# Nanobody variants against ribosomal protein L7

The target is 50S ribosomal protein L7 from Clostridiaceae.

Target sequence: MSRFLSFLGITRKSGNAVLGYNKNEETLRTGRLHLLIVSKDAAQNTKEKFVKLAGEAGVPLIEDFTPYELGQALGMDEIAVVGIKDAKMAAKLLSIAGQGQENNK

Starting nanobody, numbered sequentially like the target: EVQLVESGGGVVQPGGSLRLSCAASGFTISDYMMYWYRQAAGIERELIATILRDGSTYYVDSVKGRFTISRDNSENTMYLQMNSLRAEDTGLYYCARVHLGGIVKFYWGQGTLVTVSS

The predicted pose of the binder on its target:
Amino acid sequence: MSRFLSFLGITRKSGNAVLGYNKNEETLRTGRLHLLIVSKDAAQNTKEKFVKLAGEAGVPLIEDFTPYELGQALGMDEIAVVGIKDAKMAAKLLSIAGQGQENNK
Amino acid sequence: EVQLVESGGGVVQPGGSLRLSCAASGFTISDYMMYWYRQAAGIERELIATILRDGSTYYVDSVKGRFTISRDNSENTMYLQMNSLRAEDTGLYYCARVHLGGIVKFYWGQGTLVTVSS
């Protein structure tokens, strides 16, 4: 399991993960999300919806992983949308994403 | 528009110190989470330090206690103070900013080279 997915599991265990489409849409409107993760294999309208909402709210969004990979990291079957309520944990996940980028600049 | 320029790298003996600078333009540095990464030859880029918008900091274990991230908002500049340098600290050091709002995009500087050798 990747370092990103391993740390994602820690966010759930600490009560800092928001799970699923409806809960994340609601929580995003309250300004309490610091990071969104949307599966790369989520339905196109789901990806487009959350990209727009994240843009309006000033929340970074990672579009990656299959619903199965996200589900396994979180102790669930499958899940397409995950949010992070804690700013420090969000910053950690983002920093790991920066390590894994293949761009050489 | 968005630019990050690292400086302060050089050649230093083990146990020595260096202070790196990351000068930012096109945005206000205190409005963003900012990162220091380093990259040794043939290795994936690794995170070393983070400063959050509220000023709180995070370090990976390999540099904790030796490196300090800080910023000077009046100069729009982030710093990395590196003490007790070791050979394994050798690498190209980058500062980075993450785009807020929507799909994540990293903005990188050009890097500044740190060489720790006897």

All structures and binding effects here are inferred by computation, not observed in experiments.

## 1. G102Q

Q: In the binder's CDR3, G102 forms backbone hydrogen bonds with target V59 and L61. Is the G102Q variant a poorer binder than the reference (the best design so far, here the starting nanobody)?

A: Yes, it is predicted to be poorer. No reliable binding pose emerges, perhaps because such close backbone pairing leaves little room for a side chain.

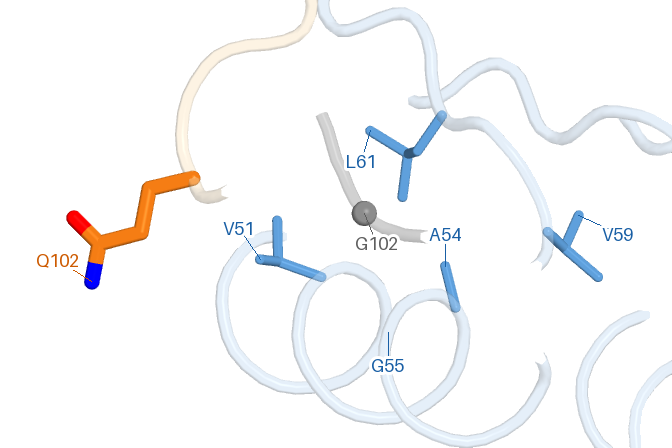
G102Q overlaid on the reference pose, with the old residue gray, the new one orange and target residues, including V59 and L61, blue. These views use one predicted model apiece and draw its polar contacts as dashes; only those that persist from model to model count as bonds in the text.

## 2. F106K

Q: F106 in CDR3 rests against target A97, G98 and Q101. Does F106K undermine what the reference already does well?

A: Yes, predicted binding suffers, and the variant cannot be placed with confidence. A flexible, charged lysine is probably a poor substitute for a broad ring lying against the target helix.

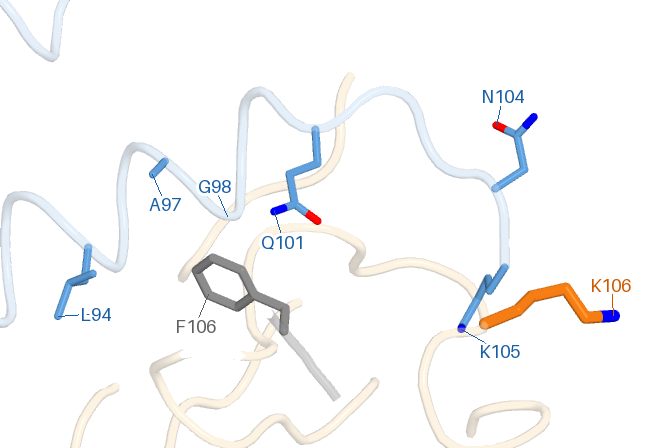
F106K overlaid on the reference pose, near target A97, G98 and Q101.

## 3. G102Y

Q: G102Y replaces the binder glycine that pairs with target V59 and L61. How does this variant fare against the reference?

A: It is predicted to fare worse, and its pose is uncertain. Tyrosine and glutamine differ chemically, so their shared problem may be bulk or the loss of glycine's backbone freedom.

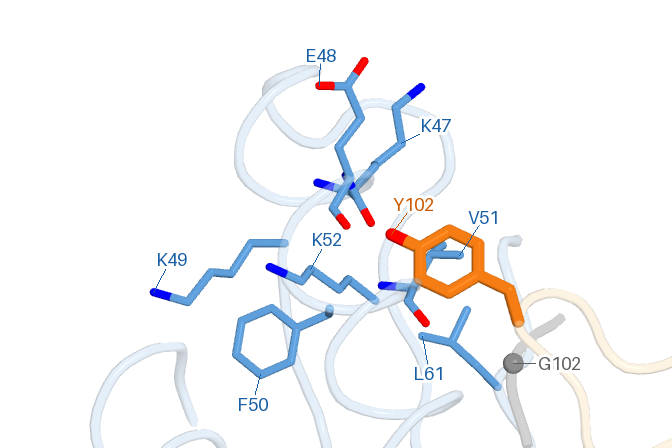
G102Y overlaid on the reference pose, near target V51 and L61.

## 4. Y35R

Q: Y35 in CDR1 touches target S95 and hydrogen-bonds to the backbone of target A91. Would Y35R be expected to raise or lower binding relative to the reference?

A: Lower it, most likely. The modelled complex is too uncertain to show new contacts. Arginine can donate hydrogen bonds, but its charge may be costly to bury against the helix.

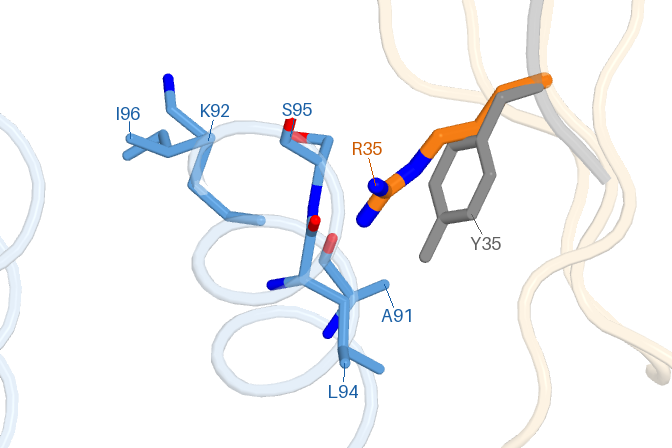
Y35R overlaid on the reference pose, near target A91 and S95.

## 5. G102L+V104E

Q: Binder G102 pairs with target V59 and L61. Binder V104 also bonds to the L61 backbone and nestles against target P60, L61, I62 and L94. Is G102L+V104E a poorer binder than the reference?

A: Yes, poorer by prediction, with no dependable pose. Leucine may crowd the paired backbones, and glutamate brings charge to a nonpolar patch, but their effects cannot be separated.

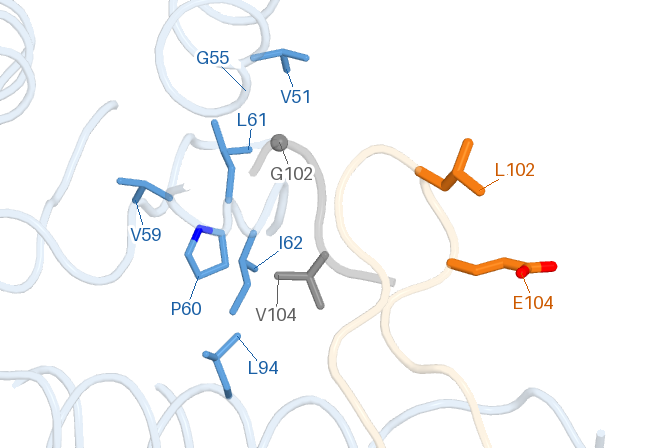
G102L+V104E overlaid on the reference pose, near target V59, L61 and I62.

## 6. Y58M

Q: Y58 in CDR2 lies against target K88. Does Y58M undermine the reference?

A: No, it builds on it with a large predicted gain and becomes the new reference. M58 touches the same lysine, so the contacts alone do not explain the gain. Flexible methionine may fit better along the lysine's hydrocarbon stem.

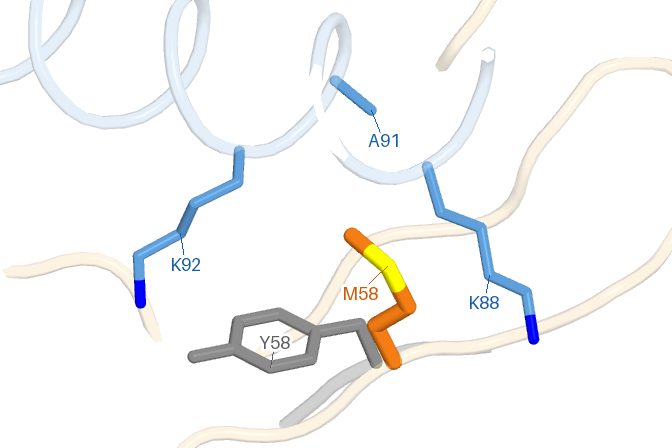
Y58M beside target K88, A91 and K92.

## 7. G101A

Q: G101 in CDR3 only grazes target A54, G55, G58, V59 and P60. How does G101A compare with the reference?

A: It fares worse in the prediction, although the new methyl group meets target G55 and G58. The loop may need glycine's flexibility more than it needs extra contact.

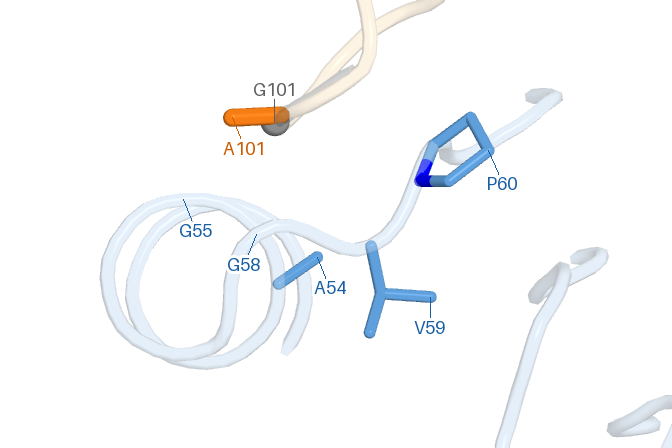
G101A beside target G55 and G58.

## 8. L52F

Q: L52 in CDR2 leans on target K88. Relative to the reference, would L52F raise or lower binding?

A: It is expected to lower it sharply. No convincing pose is found, and the rigid aromatic ring may be too large for the space leucine fills.

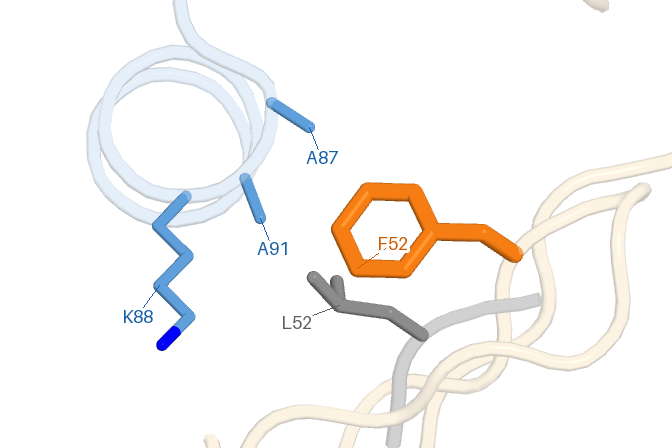
L52F with target A87, K88 and A91.

## 9. L52M

Q: L52M puts an unbranched nonpolar chain in place of the binder leucine touching target K88. Is this variant a poorer binder than the reference?

A: Yes, it is computed to be far poorer, and its placement is unresolved. Hydrophobicity alone seems insufficient here, and leucine's branched shape probably matters.

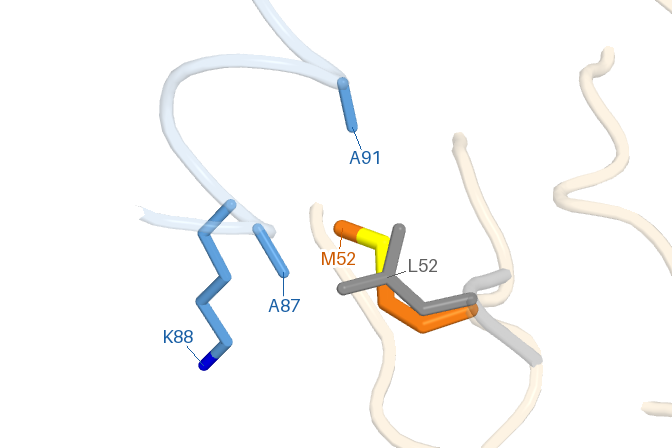
L52M overlaid on the reference pose, near target A87, K88 and A91.

## 10. Y35F+F106W

Q: Binder Y35 bonds to target A91 and touches S95, while binder F106 covers target A97, G98 and Q101. Does Y35F+F106W undermine the reference?

A: No, predicted binding improves, and both replacements carry forward. F35 gives up the hydrogen bond but stays against target S95. W106 meets target L94, G98 and Q101, while binder V104 loses its contact with L94. The larger ring may cover the helix better, though neither replacement can be credited alone.

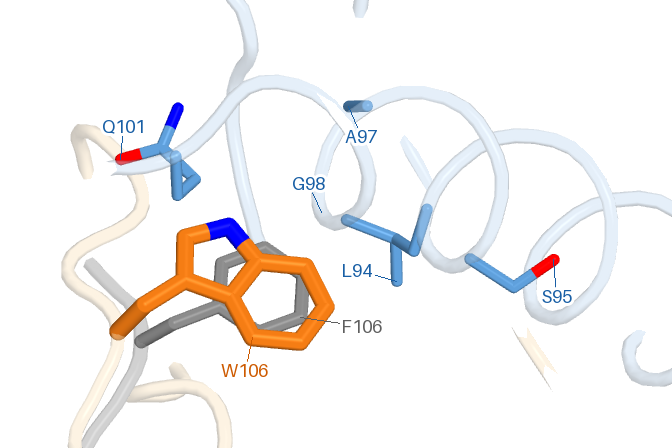
F106W beside target L94, G98 and Q101.

## 11. L52R

Q: L52R introduces a positive charge where the binder leucine contacts target K88. How does it fare against the reference?

A: Far worse, by prediction. R52 touches target A91 instead, and binder Y37, M58 and V98 lose their packing against target S95, K88 and L94, respectively. A long, positive side chain near the lysine plausibly unsettles the wider interface.

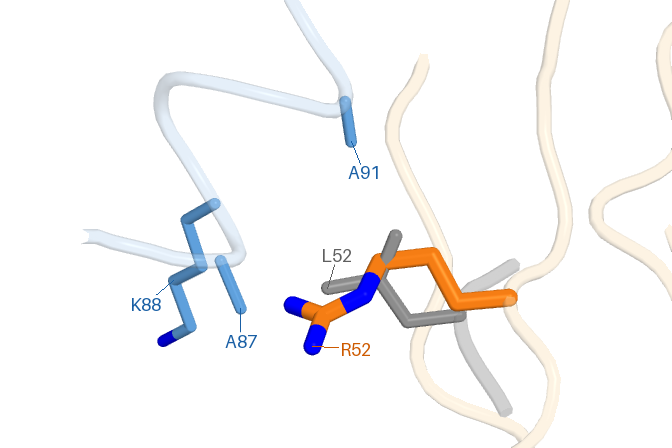
L52R beside target A87, K88 and A91.

## 12. L52Q

Q: L52Q swaps that same leucine beside target K88 for a neutral, polar residue. Would it be expected to raise or lower binding relative to the reference?

A: Lower it, most likely. Q52 merely brushes target A87, K88 and A91. Binder M58 and V98 lose their packing against target K88 and L94, and binder G101 loses a backbone bond to target V59. Even without added charge, giving up leucine's nonpolar shape appears costly.

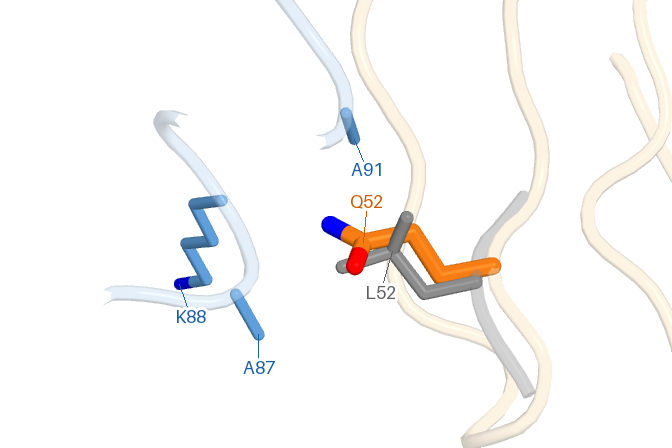
L52Q beside target A87, K88 and A91.

## 13. F35H+L52K

Q: Binder F35 sits against target S95, and binder L52 against target K88. Is F35H+L52K a poorer binder than the reference?

A: Yes, much poorer in the prediction, with no trustworthy pose. Both replacements make nonpolar contact sites more polar, and either or both could be responsible.

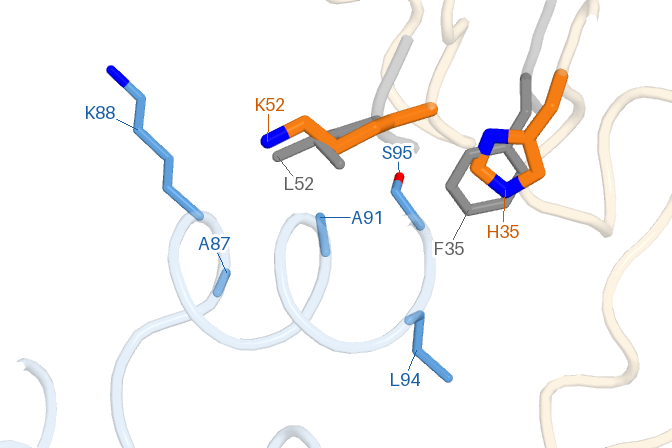
F35H+L52K with target K88, A91 and S95.

## 14. W106A

Q: Binder W106 spans target L94, G98 and Q101. Does W106A undermine what the reference does well?

A: Yes, modelled binding falls steeply, and the pose becomes uncertain. Together with F106K, this suggests that the end of the target helix needs a broad aromatic partner.

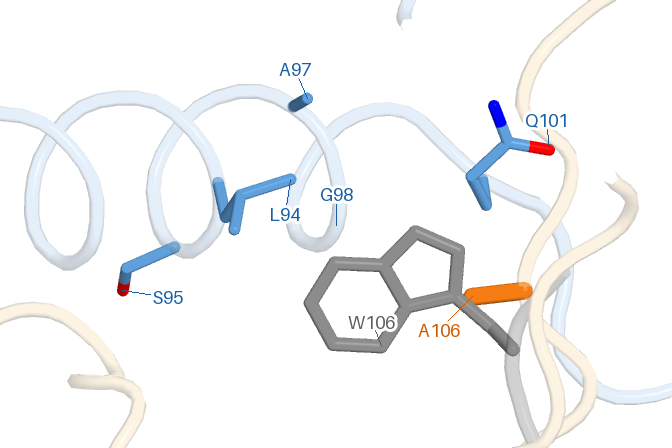
W106A with target L94, G98 and Q101.

## 15. V104A

Q: Binder V104 touches target P60 and I62 and pairs with the backbone of target L61. How does V104A fare against the reference?

A: It is predicted to fare better and becomes the reference. A104 sheds the side-chain contacts but keeps the backbone bond, and binder W106 gains contact with target A97. The smaller residue may give the nearby tryptophan room to settle.

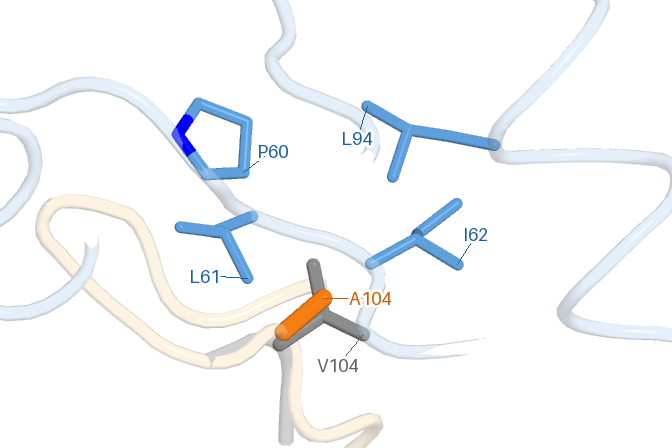
V104A beside target P60, L61 and I62.

## 16. H99N

Q: H99 in CDR3 makes only glancing contact with target P60. Would H99N be expected to raise or lower binding relative to the reference?

A: Raise it, most likely, so the replacement is kept. N99 also hardly reaches the target. However, binder L100 loses its packing against target P60 and gains a backbone bond to target V59, while binder G101 loses its own bond to V59. The benefit may come indirectly, through loop shape.

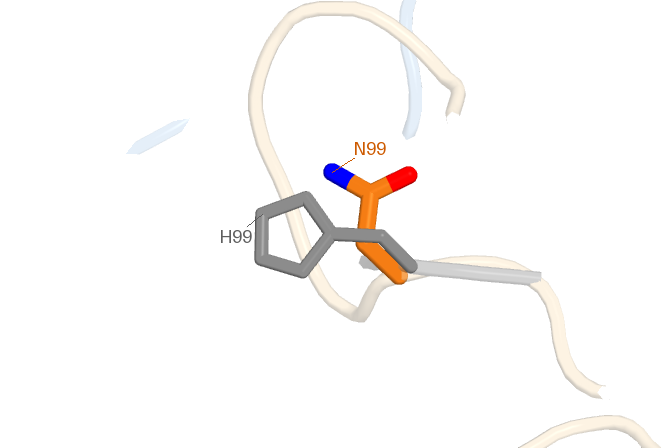
H99N, with no target residue near enough to be drawn.

## 17. M33I

Q: M33 in CDR1 contacts target A91 and L94. Is the M33I variant a poorer binder than the reference?

A: No, it is predicted to be about equivalent, and the reference keeps M33. I33 retains only target A91, while binder F35 picks up target L94, which may compensate.

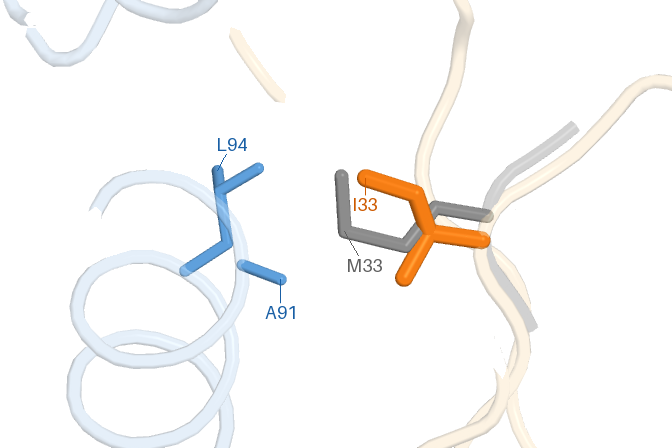
M33I beside target A91 and L94.

## 18. F35H

Q: Binder F35 rests on target S95. Does F35H on its own undermine the reference?

A: Yes, the predicted loss is large. H35 still touches S95 and binder L47 gains contact with target Q99, but binder V98 loses target L94. As with arginine earlier, a more polar side chain seems ill suited to this site.

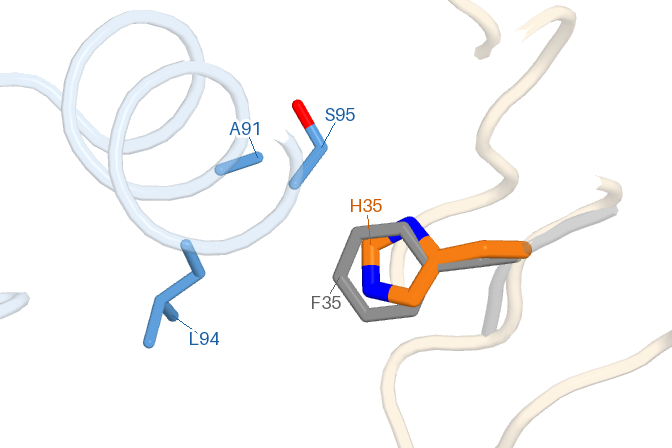
F35H beside target A91, L94 and S95.

## The resulting design

The best design carries Y35F+Y58M+H99N+V104A+F106W. It is predicted to bind far better than the start, and its interface is modelled with confidence.

Final sequence: EVQLVESGGGVVQPGGSLRLSCAASGFTISDYMMFWYRQAAGIERELIATILRDGSTMYVDSVKGRFTISRDNSENTMYLQMNSLRAEDTGLYYCARVNLGGIAKWYWGQGTLVTVSS

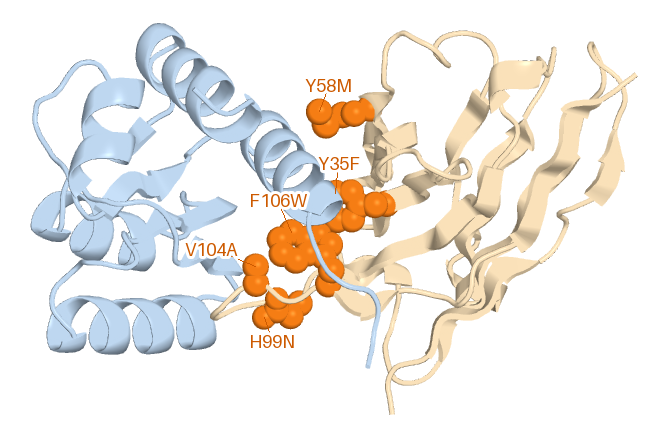
The final complex, with the target pale blue, the binder pale orange and side chains that differ from the start as orange spheres.

## What this target wants

Along the target's V59 to L61 segment, the predictions favor backbone pairing through binder positions 100, 102 and 104. Glycine suits 101 and 102, alanine outperforms valine at 104, and asparagine is preferred to histidine at 99.

Against the target helix from A87 to Q99, they favor well-fitted nonpolar side chains on the binder: leucine at 52, methionine at 58, methionine or isoleucine at 33, and aromatic rings at 35 and 106, best as the F35 and W106 pair. Binder V98 adds packing against target L94. Framework residues Y37, R45, L47 and W108 extend the modelled interface from target S95 to N104, though no variant tests them.

The predictions argue against enlarging binder G101 or G102, replacing L52 even with methionine or phenylalanine, putting arginine or histidine at 35, and removing the ring at 106.